Designing a minibinder against a DUF1806 domain-containing protein

A tyrosine on a β-strand, offering both its backbone and its aromatic ring to a partner, marks this site on a DUF1806 domain-containing protein from Bacillaceae. The binder is a 93-residue miniprotein. Every structure and binding effect here is computed rather than measured.

Target sequence: MKPIIPNEIQEYLDQHANKDVYIHLETTTGAYNAHQNENSMTVVAFIRNAKFRYSLAKITGFGPFRVGLKMEEGWTYAEGLTDTTVDEQNRLILAGHHPDGKLAIALQISTVPFPS

Starting binder sequence: HRRYAGRLEDLGEVDPRSEETQQALLRSSTIAGRSEELAAAANRSREALERALVRVIEDMRRDFGEDIVHVHFIPRTPDGRFYLLRFRFYEVN

Structure prediction before any mutation:
Amino acid sequence: MKPIIPNEIQEYLDQHANKDVYIHLETTTGAYNAHQNENSMTVVAFIRNAKFRYSLAKITGFGPFRVGLKMEEGWTYAEGLTDTTVDEQNRLILAGHHPDGKLAIALQISTVPFPS
Amino acid sequence: HRRYAGRLEDLGEVDPRSEETQQALLRSSTIAGRSEELAAAANRSREALERALVRVIEDMRRDFGEDIVHVHFIPRTPDGRFYLLRFRFYEVN
């Protein structure tokens, strides 16, 4: 993974607007030590392989970043994002980490369903 | 000029991995992840958290439109439990 460059992420998000995609939005709890929450509030989600369509998207901030995806019924926001990659299937992967370096959140966008 | 305020509602304890919870998040505006701003505000008071949530939502509305009227999110409490919260916001006359 590499550090997020907002303009690159914004371009990917714009290219996939108004198209059917699949999302994975997950905070980790297995390796995540939330009882040692050092003045950080963790807002959790477990959305796996959901069919999704957004009309608008925005990445904001200066690091950590926030990504918003506008759905018909509202927005999905993911916060605390710092790192990114695009995999061999052209899936966008955005990630954020706890202070101890362990994965805290992942937002993934794919044009095909995720393997179950 | 427009001003906003909001109200935080506790919708009860949830299993964040259940299908029911996933569908609730997909059918409404939601926030997930780690936020130092929201954490700092929550540590001070409920009212500080409510004001911080208004600012976050105002920023997103300013950039893309004014269709957001509430947000759902699931904080994890220090004792390891999860609650579905709804923050409704509204224009103040």

In the starting model, binder Thr30 and Ala32 form backbone hydrogen bonds with that tyrosine, Tyr77, and its target neighbours Trp75 and Glu79. Binder Ile74 and Arg76 pair similarly with target Val44 and Thr42, while the first helix lies against target Ile47. Each round is compared with the parent sequence, meaning the best design so far.

1. Problem: What does Leu26Ile do in the binder's first helix? Solution: Predicted affinity is about the same, so the parent sequence stays. Isoleucine keeps leucine's contacts with target Ile47 and Phe52 and adds Ala50, suggesting that this hydrophobic patch accepts either shape.

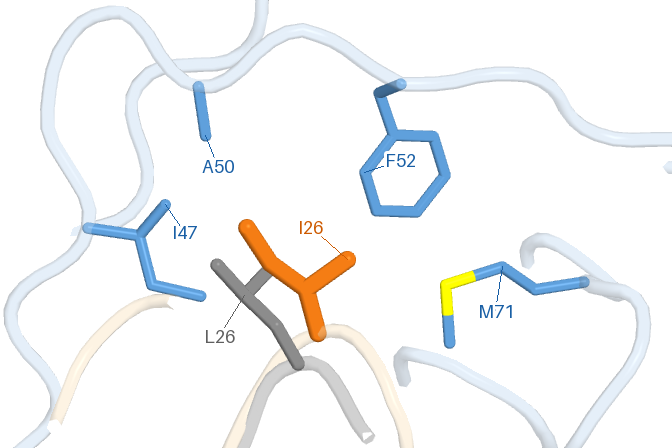
Leu26Ile, with the old side chain in gray, the new in orange, and target Ile47, Ala50, Phe52 and Met71 in blue. In every panel, a dashed line is a polar contact in that particular model; the description keeps to bonds found in a majority of the models.

2. Problem: How does Gly33Ser fare in the loop after the binder's second strand? Solution: It ties in silico and is not kept. Glycine's backbone hydrogen bond to target Val43 gives way to contacts with target Ala78 and Glu79, perhaps an even trade.

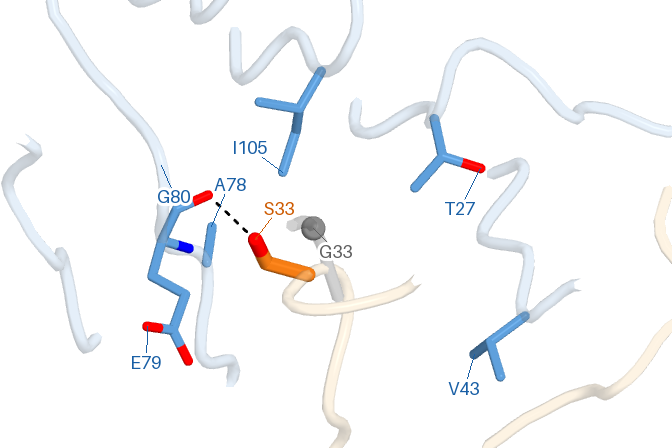
Gly33Ser near target Val43, Ala78 and Glu79.

3. Problem: What follows from the loop substitutions Arg17Ser + Gly33Ser? Solution: Little change in affinity is expected, and neither is retained. Binder Ser17 touches target Phe46, as arginine did. Binder Ser33 loses the backbone bond to target Val43 but hydrogen-bonds to target Glu79, which also gains a salt bridge with binder Arg34.

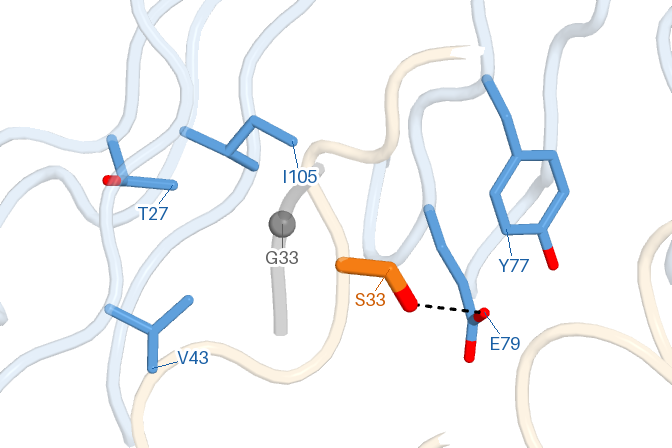
Gly33Ser near target Val43, Tyr77 and Glu79.

4. Problem: What is the effect of Ile31Val in the second strand? Solution: The variant roughly matches the parent sequence in silico and is set aside. One carbon shorter, valine still reaches target Tyr77 but no longer Glu79. A new salt bridge from binder Arg34 to that glutamate may compensate.

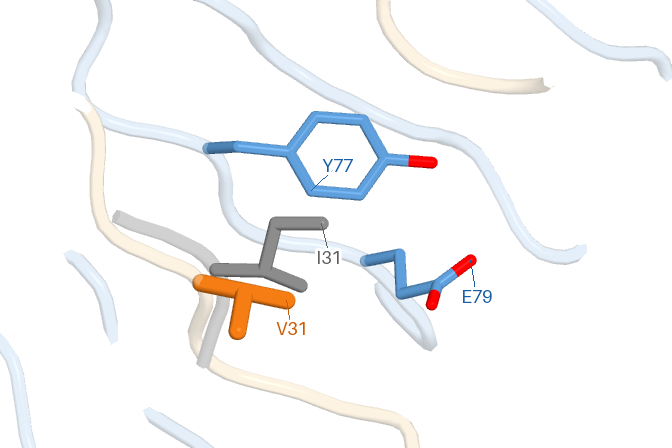
Ile31Val beside target Tyr77 and Glu79.

5. Problem: How does Met60Leu in the third helix compare? Solution: It is expected to enhance affinity and joins the parent sequence. Methionine rests against target Tyr77, whereas leucine meets both Tyr77 and Arg66. Its branched, less flexible side chain may fit more snugly between the ring and the arginine's aliphatic stem.

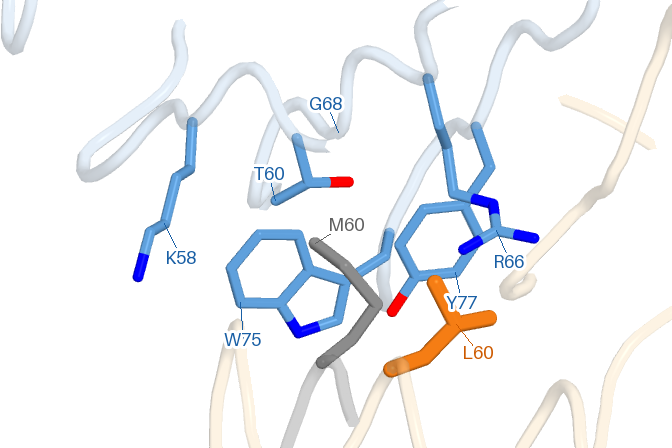
Met60Leu among target Arg66, Trp75 and Tyr77.

6. Problem: What happens with Ala32Lys in the second strand? Solution: This is expected to be a weaker binder, so alanine stays. Alanine nestles against target Leu25 and makes backbone hydrogen bonds with target Tyr77 and Glu79, while lysine retains only glancing contacts. A long, charged side chain probably cannot fit here without disturbing the strand pairing.

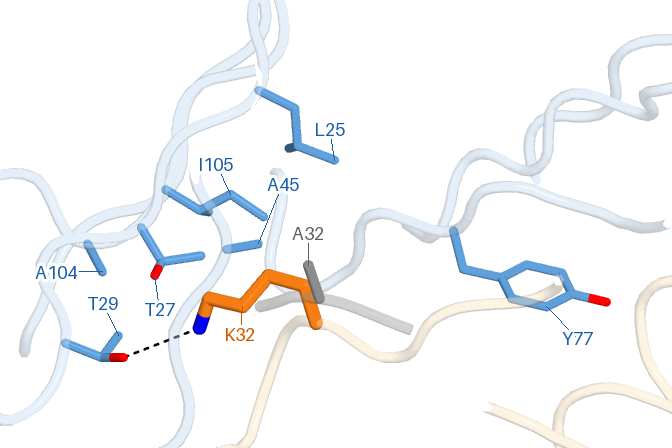
Ala32Lys near target Leu25, Thr27, Tyr77 and Ile105.

7. Problem: What do the loop substitutions Gly33Ala + Asp67Ile do together? Solution: The pair underperforms in silico and is dropped. Alanine settles against target Glu79, which glycine only grazes, but isoleucine forfeits the aspartate's salt bridge to target Lys70 and finds no lasting partner. Either substitution could be responsible.

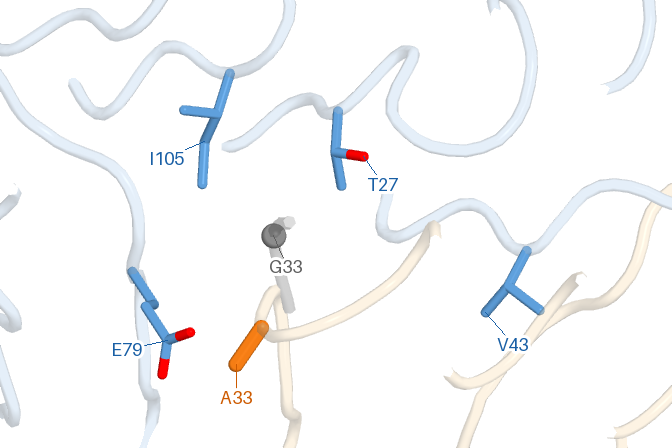
Gly33Ala near target Thr27, Val43, Glu79 and Ile105.

8. Problem: How does Gly33Ser fare now that the binder carries Leu60? Solution: It is expected to reduce affinity, and glycine remains. Serine adds a hydrogen bond and packing with target Glu79, so the contacts do not explain the decline. A substitution tolerated in one parent sequence can be costly in another.

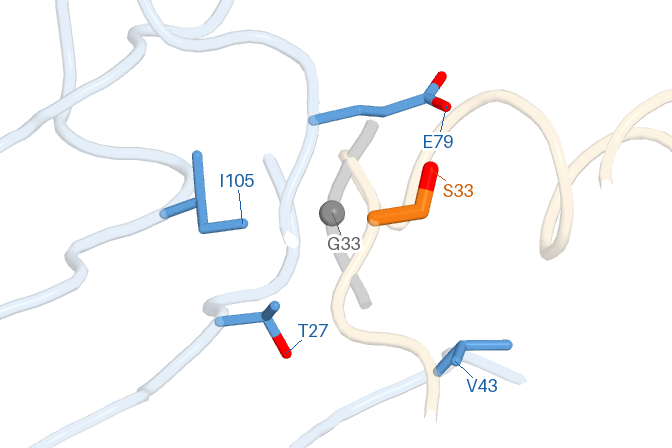
Gly33Ser near target Thr27, Val43, Glu79 and Ile105.

9. Problem: What comes of Arg17Phe in the loop before the first helix? Solution: A weaker binder is expected, and the substitution is discarded. Phenylalanine keeps the contact with target Phe46 and removes a positive charge near target Arg48, which would seem helpful. Elsewhere, binder Ile31 loses contact with target Tyr77, a possible but unproven cause.

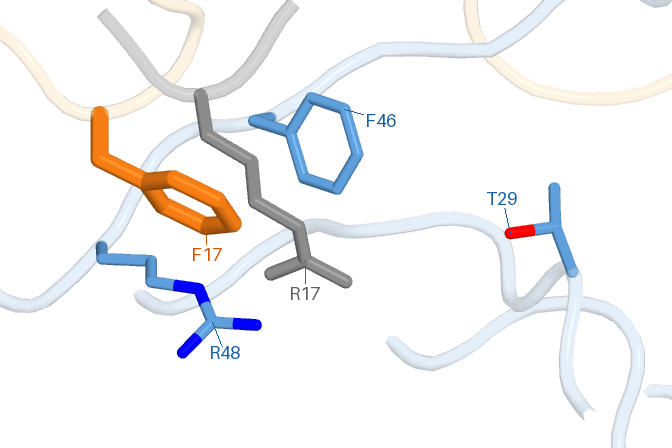
Arg17Phe beside target Thr29, Phe46 and Arg48.

10. Problem: How does Ser28Gly + Pro75Leu, in a loop and the third strand respectively, compare? Solution: It outperforms the parent sequence in silico and replaces it. Glycine, like serine, only skims the target around Glu73, and leucine, like proline, lies against target Met41. Binder Thr30 gains contact with target Thr76. Greater backbone freedom may help the strands settle, but neither substitution can be credited alone.

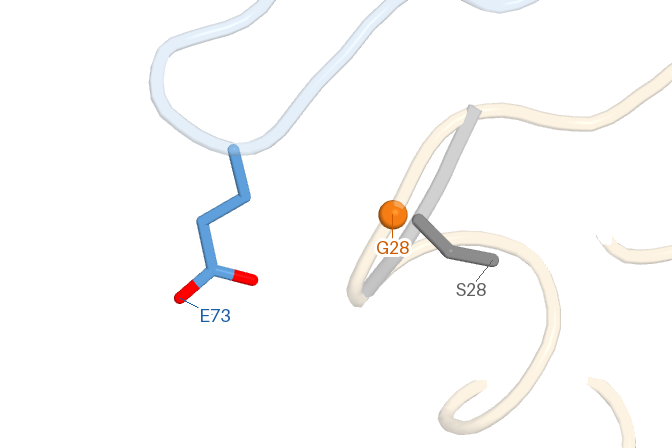
Ser28Gly near target Glu73.

11. Problem: What does Pro78Glu do in the loop after the third strand? Solution: Predicted affinity hardly moves, and proline is retained. Proline touches target Asn39, Ser40 and Met41, while glutamate touches only the first. These loop contacts seem to contribute little.

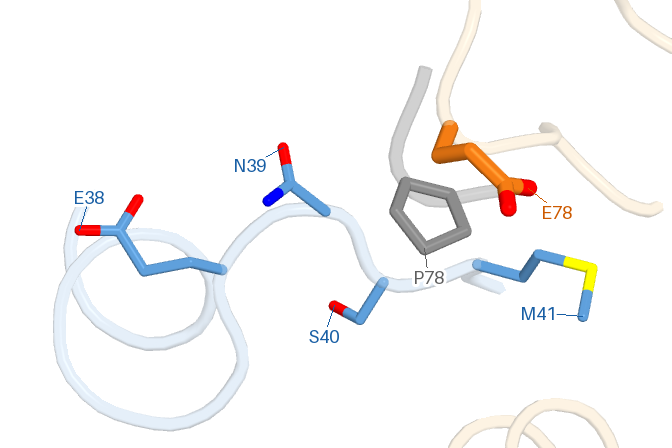
Pro78Glu beside target Glu38, Asn39, Ser40 and Met41.

12. Problem: What is the result of the loop substitution Arg17Tyr? Solution: It draws level in silico and is not adopted. Tyrosine preserves the contact with target Phe46 and adds one with Arg48. Its hydroxyl may suit this partly polar spot better than phenylalanine's bare ring, although the two are tested in different parent sequences.

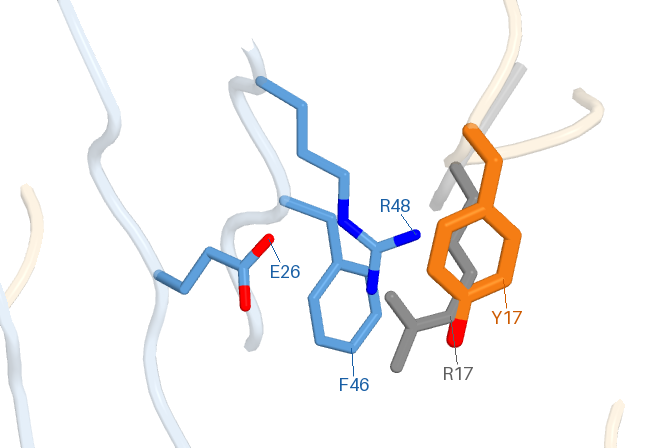
Arg17Tyr beside target Glu26, Phe46 and Arg48.

13. Problem: What happens with Leu25Arg + His72Asn, in the first helix and third strand? Solution: The pair is expected to enhance affinity, and both carry forward. Arginine exchanges leucine's packing against target Ile47 for a hydrogen bond to the backbone of target Val44, and binder Ala39 gains contact with target Thr42. Binder position 72 has no stable target contact before or after. The new hydrogen bond is a plausible contributor, but its effect is not isolated.

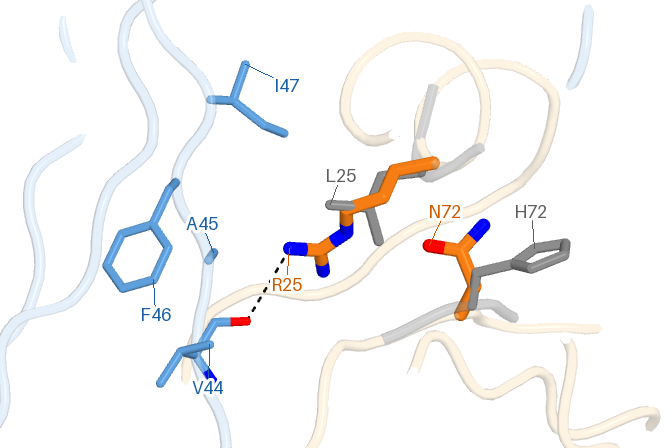
Leu25Arg + His72Asn with target Val44, Ala45, Phe46 and Ile47.

14. Problem: How does Arg46Leu in the third helix fare? Solution: The variant is expected to be a stronger binder and becomes the parent sequence. Neither side chain steadily engages the target, and binder Asp67 loses its hydrogen bond to target Trp75, so the contacts offer no explanation. An effect on the binder's own fold is possible.

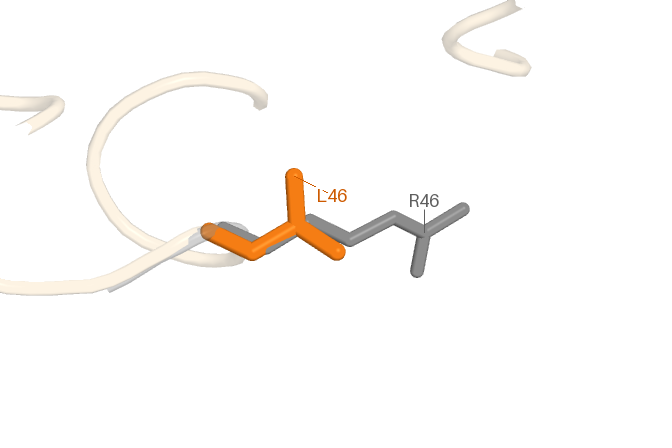
Arg46Leu, with no target residue close enough to be drawn.

15. Problem: What does Ile31Val do in the current parent sequence? Solution: It underperforms in silico, so isoleucine stays in the second strand. Isoleucine presses against target Tyr77 and Glu79, whereas valine merely brushes the tyrosine. Binder Leu60 also loses target Arg66. Unlike in round 4, the ring contact weakens and no new salt bridge appears, which may account for the difference.

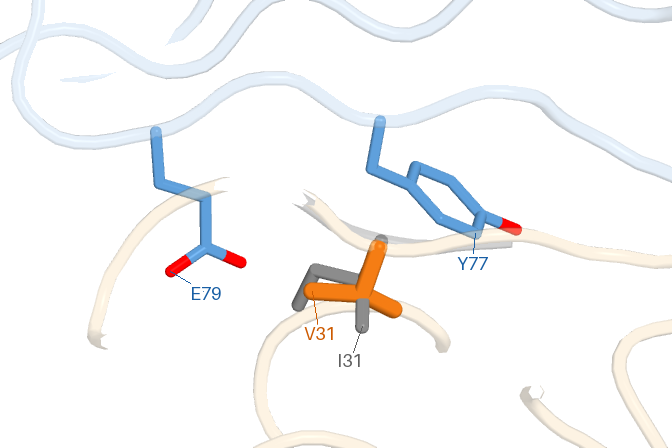
Ile31Val beside target Tyr77 and Glu79.

16. Problem: What follows from Arg27Ser in the first helix? Solution: It is expected to reduce affinity and is left behind. Both side chains only graze target Glu73, so direct contacts say little. Arginine might supply longer-range attraction to that glutamate, or support the helix better than serine.

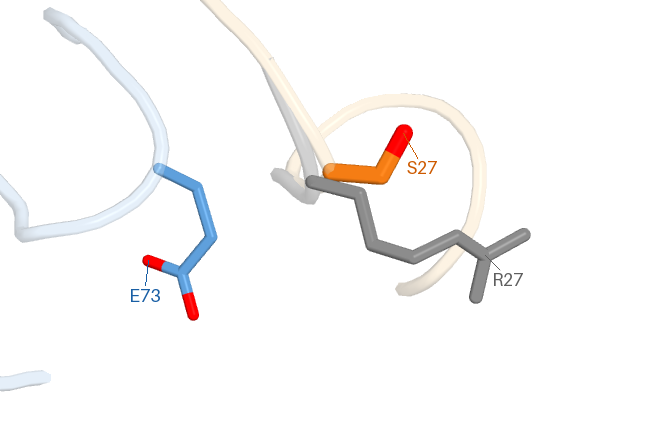
Arg27Ser near target Glu73.

17. Problem: How does Glu66Asp in the loop after the third helix compare? Solution: A far weaker binder is expected, and glutamate is kept. Neither acid has a lasting target contact. Binder Leu60 loses target Arg66 while binder Asp67 regains its bond to target Trp75. The shorter side chain may shift the loop, but these changes hardly explain so large a drop.

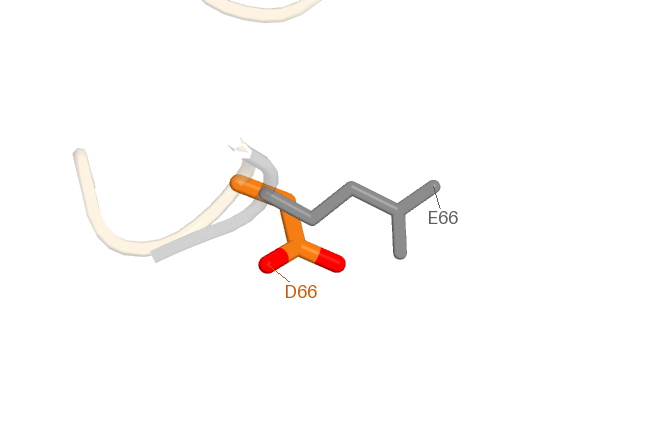
Glu66Asp, with no target residue close enough to be drawn.

18. Problem: What is the effect of Asn93His at the binder's C-terminus? Solution: It underperforms by a wide margin in silico and is rejected. Neither residue holds on to the target. Elsewhere, binder Ile31 loses contact with target Glu79, and binder Glu36 loses its hydrogen bond to target His98. The effect appears indirect, and its route is unclear.

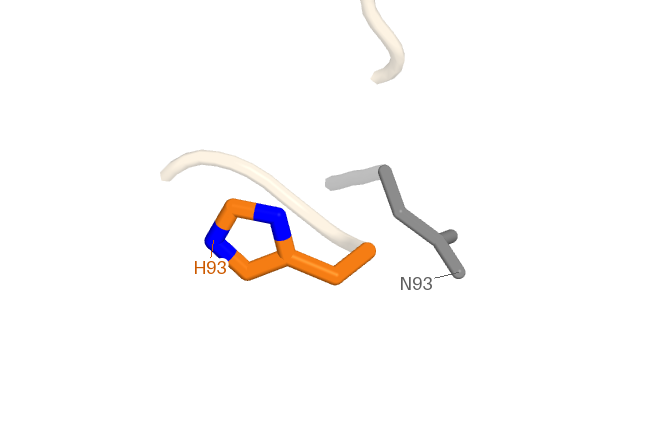
Asn93His, with no target residue close enough to be drawn.

19. Problem: What comes of Val71Leu in the third strand? Solution: Affinity is expected to stay much the same, and the parent sequence stands. Both side chains lie against target Tyr77. Gains, such as binder Arg25 meeting target Ile47, may offset losses, such as binder Phe73 leaving target Val43.

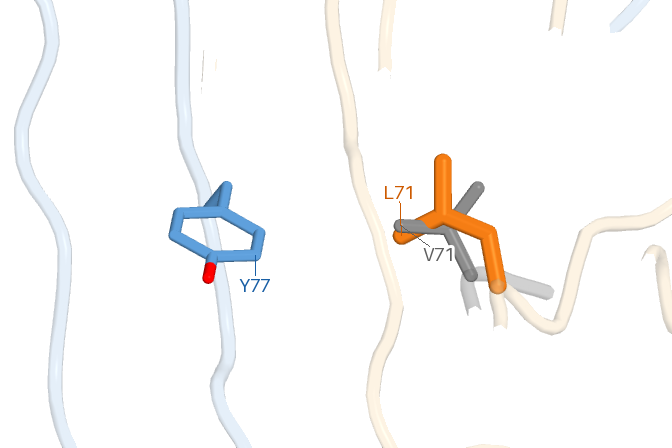
Val71Leu beside target Tyr77.

The best design is the one from round 14, carrying Leu25Arg + Ser28Gly + Arg46Leu + Met60Leu + His72Asn + Pro75Leu. It far outperforms the starting design in silico, and its interface is predicted with confidence.

Final binder sequence: HRRYAGRLEDLGEVDPRSEETQQARLRGSTIAGRSEELAAAANRSLEALERALVRVIEDLRRDFGEDIVHVNFILRTPDGRFYLLRFRFYEVN

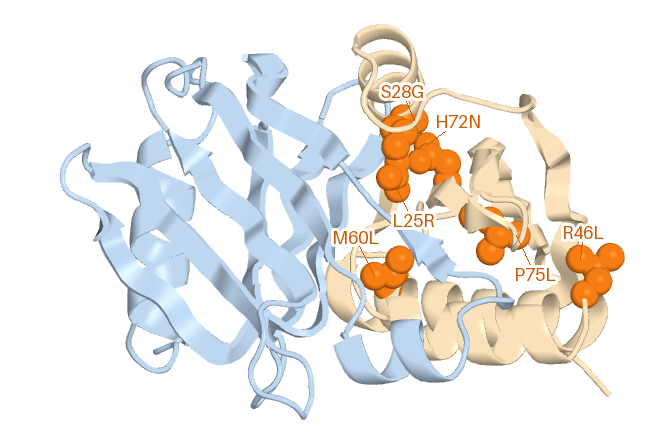
The final complex, with the target in pale blue, the binder in pale orange and the side chains that differ from the start as orange spheres.

For this target, the predictions favor backbone pairing along two stretches: binder Thr30 and Ala32 with target Trp75, Tyr77 and Glu79, and binder Ile74 and Arg76 with target Val44 and Thr42. They also favor hydrophobic side chains around target Tyr77, supplied by binder Ile31, Leu60, Phe64, Ile68 and Val71. Leucine is preferred to methionine at binder position 60, and isoleucine is safer than valine at 31. Small residues suit the next two positions, alanine at 32 and glycine at 33.

Around this core, the models accept leucine or isoleucine at binder position 26 against target Ile47 and Phe52, and they pair binder Asp59 and Asp63 with target Arg66, although those salt bridges are not tested by substitution. Binder Arg25 with Asn72, and Gly28 with Leu75, are supported only as pairs.

In the binder, the predictions disfavor lysine at 32, phenylalanine at 17, serine at 27 and the combination Gly33Ala + Asp67Ile. They also favor keeping binder Leu46, Glu66 and Asn93, so a position with no steady target contact should not be assumed free to change.